Engineer: The target is an archaeal cupin type-2 domain-containing protein.

Target sequence: MLGMIVKHLSEVVPERDGDFTRWYLSRADRGHSLAVRYVELTGIVPPHTHDVEETIFYIEGKGLARVGGKEVRVKPGTMVVVPPGTVHSSIREGLEPLRYLAIFVGSPDL

Starting binder: MKRSKPAFKRFVLRALREAAEYFVENGGTQETIDAYFRRKIAEGNPVERMMYEFLQYAFSRIAEESGGDREKFLRGAERLERRLDRFL

Analyst: All structures and effects on binding discussed here are computed, not measured.

Engineer: What does Phe54 to Tyr do, in the binder's third helix?

Analyst: Predicted affinity is higher, and this mutant becomes the incumbent, the design to beat and build on. Both rings rest against target Ile44, Pro46 and Pro47, so the contacts don't reveal why the added hydroxyl helps.

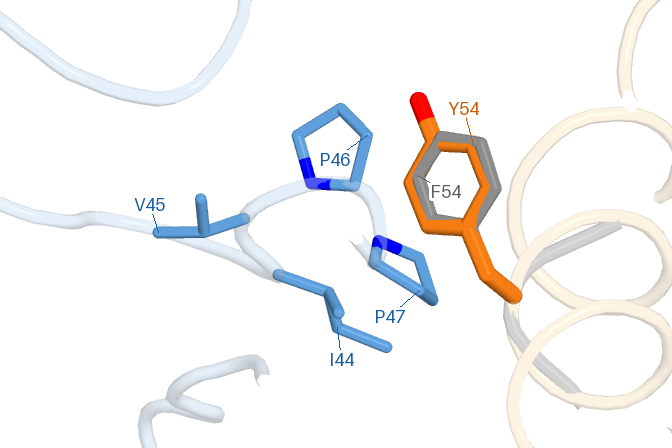
Phe54 to Tyr beside target Ile44, Pro46 and Pro47, with the old side chain gray, the new one orange and target residues blue. In every panel, a dashed line is a polar contact in that particular model; the text follows the consensus of the predictions, so the two can differ.

Engineer: And Met50 to Trp, one turn earlier?

Analyst: Predicted binding is essentially unchanged, so Met50 stays. Methionine touches target Pro47, Arg66, Val87 and His88. Tryptophan keeps Arg66 and trades the rest for target Val67, Gly69 and Lys70, perhaps an even exchange.

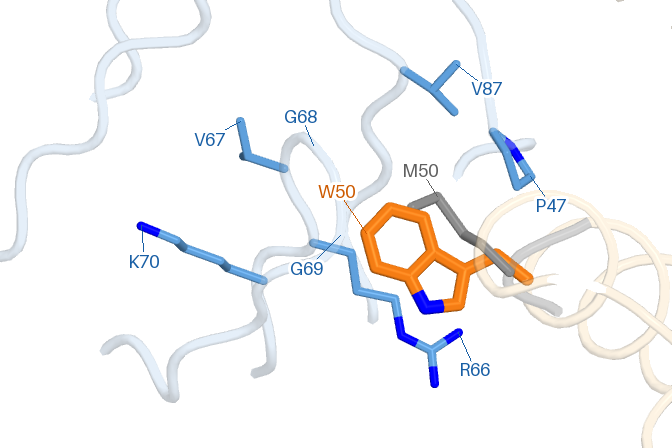
Met50 to Trp among target Pro47, Arg66, Val67, Gly69, Lys70 and Val87.

Engineer: What about Leu84 to Arg, in the fourth helix?

Analyst: That is predicted to impair binding. Leucine sits against target Pro46, whereas arginine finds no lasting partner. The binder shifts, and its Arg83 loses contact with target Gly18. A long, charged side chain probably suits the nonpolar proline ring poorly.

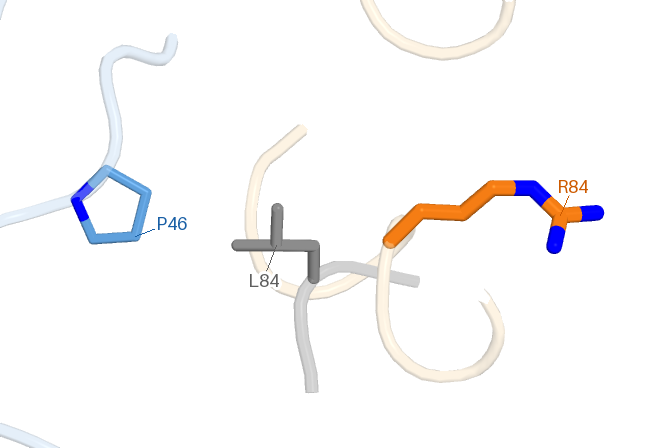
Leu84 to Arg beside target Pro46.

Engineer: Arg86 to Lys, in the same helix?

Analyst: Predicted affinity stays about level. Arginine only grazes target Asp17, and lysine makes no persistent contact, so there seems little to lose.

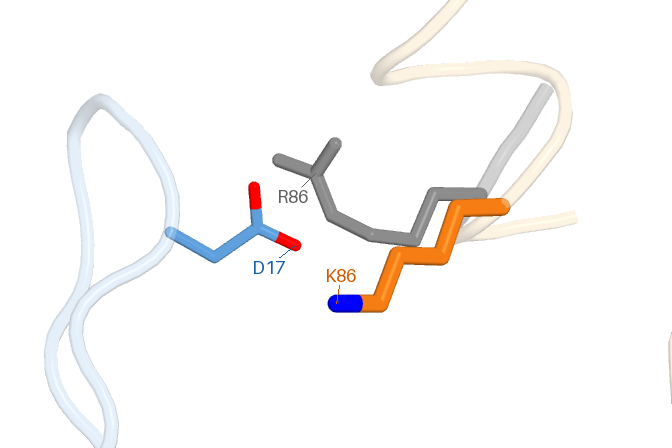
Arg86 to Lys with target Asp17.

Engineer: How does Tyr54 to Met fare?

Analyst: Predicted binding is sharply reduced. Tyrosine covers target Ile44, Pro46 and Pro47, but the methionine mutant cannot be placed reliably on the target. Aromatic faces stack well on prolines, and a flexible chain may be a poor replacement.

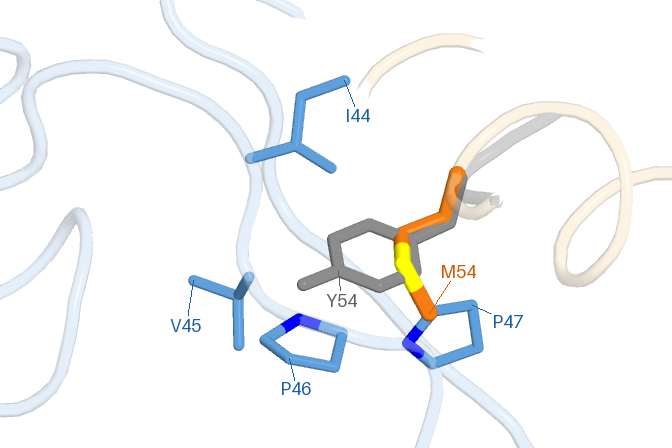
Tyr54 to Met near target Ile44, Pro46 and Pro47, with the mutant laid onto the earlier design's pose.

Engineer: And Met50 to Ile?

Analyst: Predicted affinity is lower. Isoleucine retains target Pro47 and Arg66 but loses Val87 and His88. Shorter and branched near the backbone, it probably lacks methionine's reach, and unlike tryptophan it gains no partners in return.

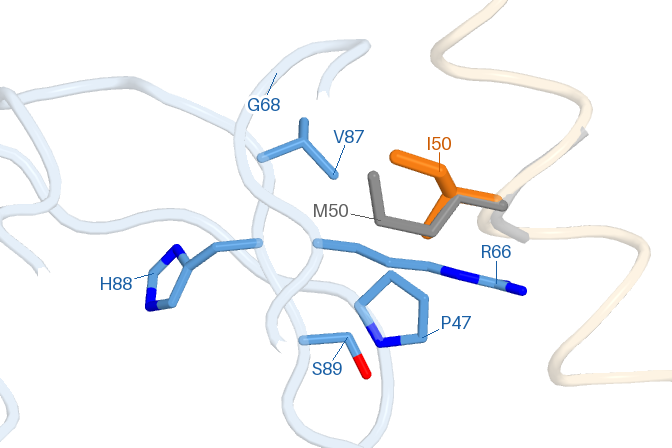
Met50 to Ile among target Pro47, Arg66, Val87 and His88.

Engineer: What about Arg3 to Phe in the binder's opening loop, together with Lys5 to Asn in its first helix?

Analyst: The pair makes little difference to predicted binding. Phenylalanine loses arginine's faint contacts with target Thr49, His50 and Pro108. Asparagine leans on Thr49, where lysine makes a backbone hydrogen bond. Elsewhere, binder Phe8 gains target His48, while binder Arg83 loses target Gly18. Neither substitution is kept.

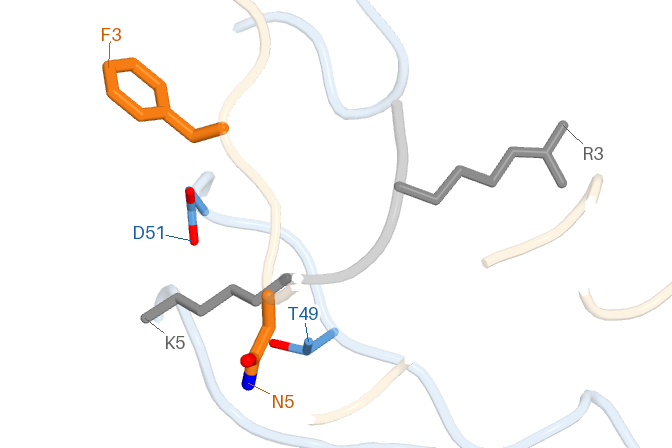
Arg3 to Phe and Lys5 to Asn near target Thr49 and Asp51, with the old binder laid onto the new pose.

Engineer: Arg3 to Lys, alone?

Analyst: Predicted affinity is much the same. Lysine keeps the positive charge and brushes the same target residues, plus Asp51 and Asp109, apparently too lightly to matter.

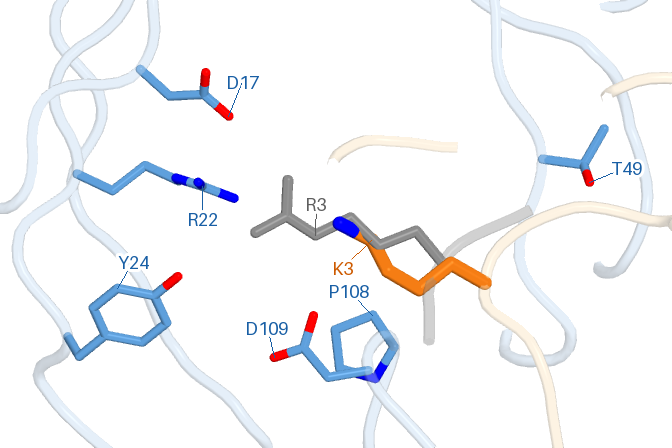
Arg3 to Lys with target Arg22, Thr49, Pro108 and Asp109.

Engineer: What does Phe87 to Trp do, in the fourth helix?

Analyst: It is predicted to impair binding. Both rings contact target Phe20, Val45, Pro46 and His48, and tryptophan adds a hydrogen bond to that proline's backbone. Binder Arg83 exchanges target Gly18 for a salt bridge to target Asp17 and a hydrogen bond to its backbone, while the binder's own Pro46 meets target Gly69. These gains don't explain the decline, though the larger ring may fit less comfortably.

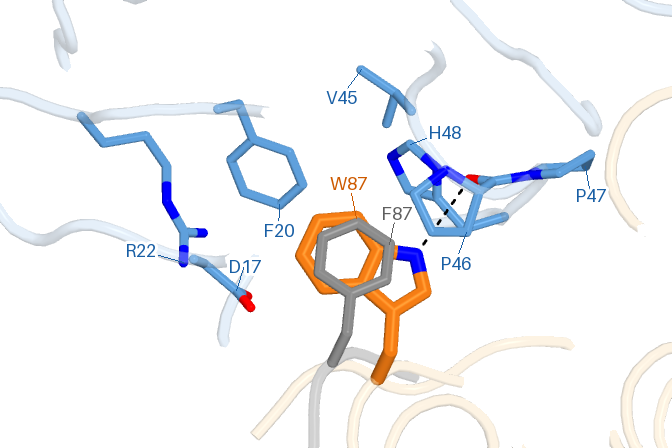
Phe87 to Trp among target Phe20, Val45, Pro46 and His48.

Engineer: And Tyr54 to Leu?

Analyst: Predicted affinity is far lower. Where tyrosine lies across target Ile44, Pro46 and Pro47, leucine yields no trustworthy bound arrangement. Taken with methionine, this suggests that hydrophobicity alone is insufficient and the position needs an aromatic ring.

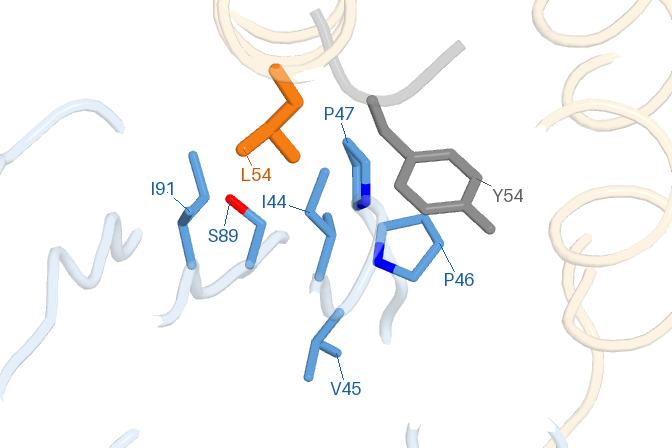
Tyr54 to Leu with target Ile44, Pro46, Pro47, Ser89 and Ile91.

Engineer: How about Lys5 to Ala?

Analyst: Predicted binding is about unchanged. The hydrogen bond to target Thr49 survives because it uses the binder's backbone, which presumably makes the lysine side chain dispensable.

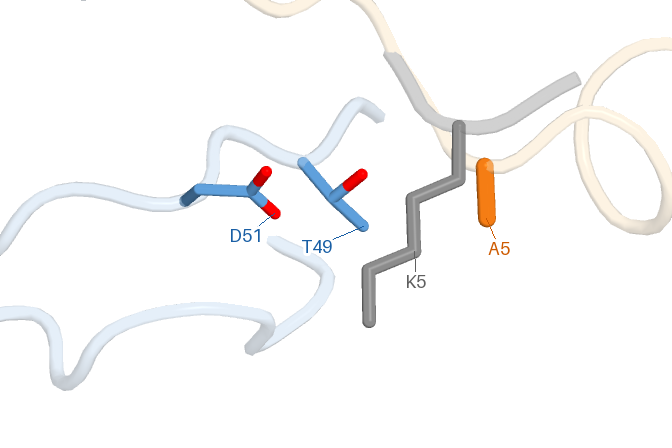
Lys5 to Ala near target Thr49 and Asp51.

Engineer: Thr32 to Gln, in the second helix?

Analyst: There is no appreciable change in predicted affinity. Neither residue steadily engages the target, and a new salt bridge between binder Arg3 and target Asp109 brings no evident benefit. The incumbent still carries only Phe54 to Tyr.

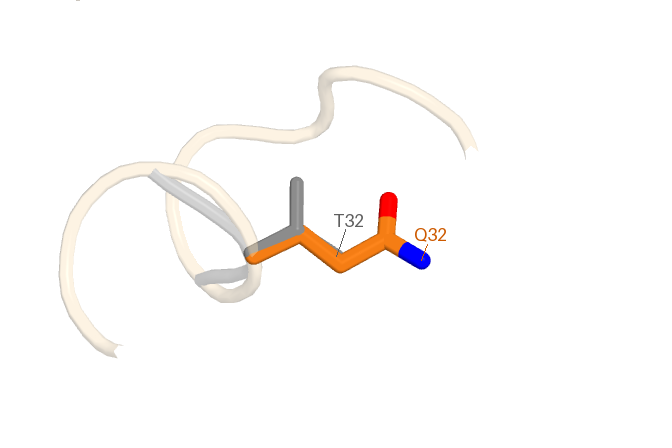
Thr32 to Gln, with no target residue close enough to draw.

Engineer: What about Met51 to Tyr in the third helix, combined with Arg86 to Tyr?

Analyst: Predicted binding is reduced. Tyr51 presses on target Pro47, which methionine only skims, Tyr86 gives up the slight contact with target Asp17, and binder Phe8 gains target His48. Crowding at position 51 is plausible, but neither substitution can be blamed alone.

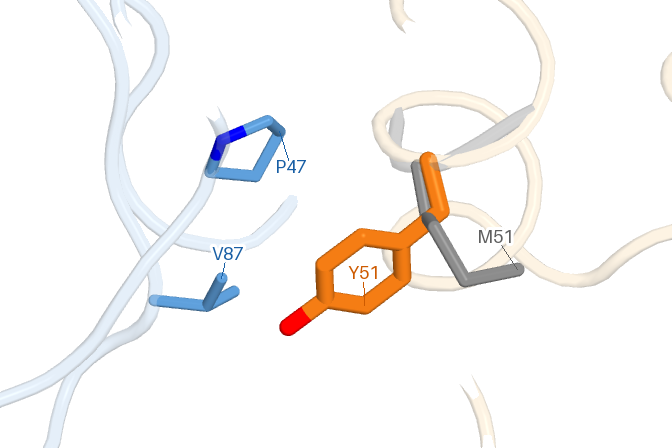
Met51 to Tyr beside target Pro47 and Val87.

Engineer: And Met51 to Val?

Analyst: This is predicted to improve binding, and Val51 joins Tyr54 in the incumbent. Valine turns methionine's glancing touch on target Pro47 into close contact. Since tyrosine also reaches that proline, the benefit may come from doing so with a compact side chain.

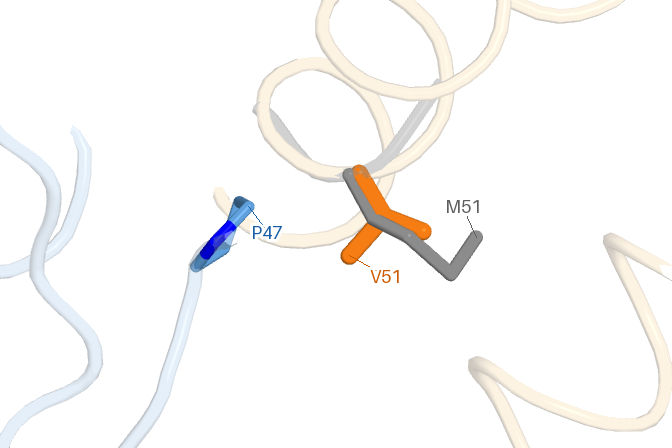
Met51 to Val beside target Pro47.

Engineer: Lys2 to Val in the opening loop, with Val47 to Leu in the third helix?

Analyst: Predicted affinity hardly moves, so the incumbent stands. Val2 drops lysine's tenuous contacts with target Pro108, Asp109 and Leu110, while Leu47 meets target Val87 as valine does. Binder Ser4 and Lys5 lose their hydrogen bonds to target Thr49, although Lys5 now rests against it, and binder Met50 loses target His88.

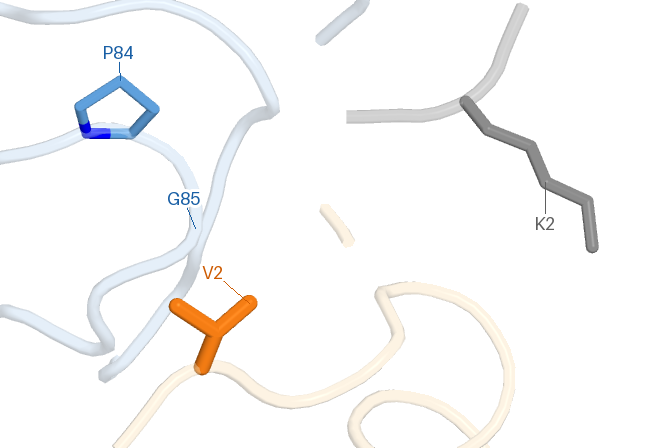
Lys2 to Val near target Pro84 and Gly85, with the old binder laid onto the new pose.

Engineer: What about Arg3 to Tyr, with Ala58 to Glu in the third helix?

Analyst: Predicted affinity is higher, and both are kept. In the previous incumbent, Arg3 forms a salt bridge with target Asp109 and a backbone hydrogen bond with target His50, but lies near the target's similarly charged Arg22 and Arg37. Tyr3 instead settles on target Val87, possibly relieving repulsion. Ala58 has no steady partner, and Glu58 approaches the negative target Asp19, which doesn't explain a gain.

Binder Lys2 and Lys5 now hydrogen-bond to the backbones of target Pro84 and Pro108, respectively, and binder Phe8 gains target His48. The bonds from binder Ser4 and Lys5 to target Thr49 disappear. This rearrangement may help, but neither substitution can be credited separately.

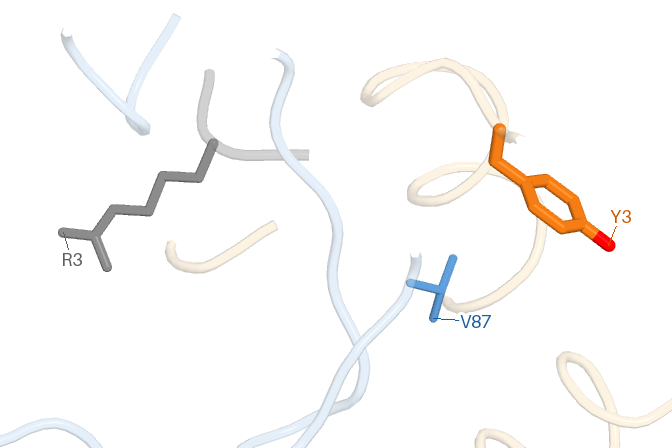
Arg3 to Tyr beside target Val87, with the old binder laid onto the new pose.

Engineer: Which design ranks highest overall?

Analyst: The one combining Arg3 to Tyr, Met51 to Val, Phe54 to Tyr and Ala58 to Glu. Its predicted binding is far better than the starting binder's, and its interface is modelled with confidence.

Final sequence: MKYSKPAFKRFVLRALREAAEYFVENGGTQETIDAYFRRKIAEGNPVERMVYEYLQYEFSRIAEESGGDREKFLRGAERLERRLDRFL

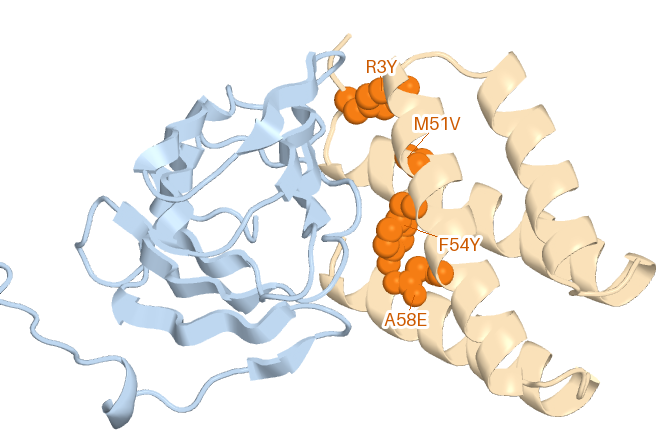
The final complex, with the target pale blue, the binder pale orange and side chains that differ from the start as orange spheres.

Engineer: So what does this target want from a binder?

Analyst: The predictions favor nonpolar coverage of the target loop from Ile44 to His48, along with nearby Val87. On the binder, that means an aromatic ring at 54, preferably tyrosine, compact valine at 51, a far-reaching side chain such as methionine at 50, leucine at 84 and phenylalanine at 87. Binder Phe8, Val47 and Leu88 extend that surface.

Around it, binder Glu53 pairs with target Arg66, binder Tyr57 and Arg61 with target Asp19, and binder Arg83 with target Asp17, though no mutant tests these directly. Binder Tyr3 and Glu58 are supported only as a pair, while positions 2, 5 and 32 appear tolerant.

The predictions argue against arginine at 84, isoleucine at 50, tryptophan at 87, tyrosines at 51 and 86 together and, above all, losing the ring at 54.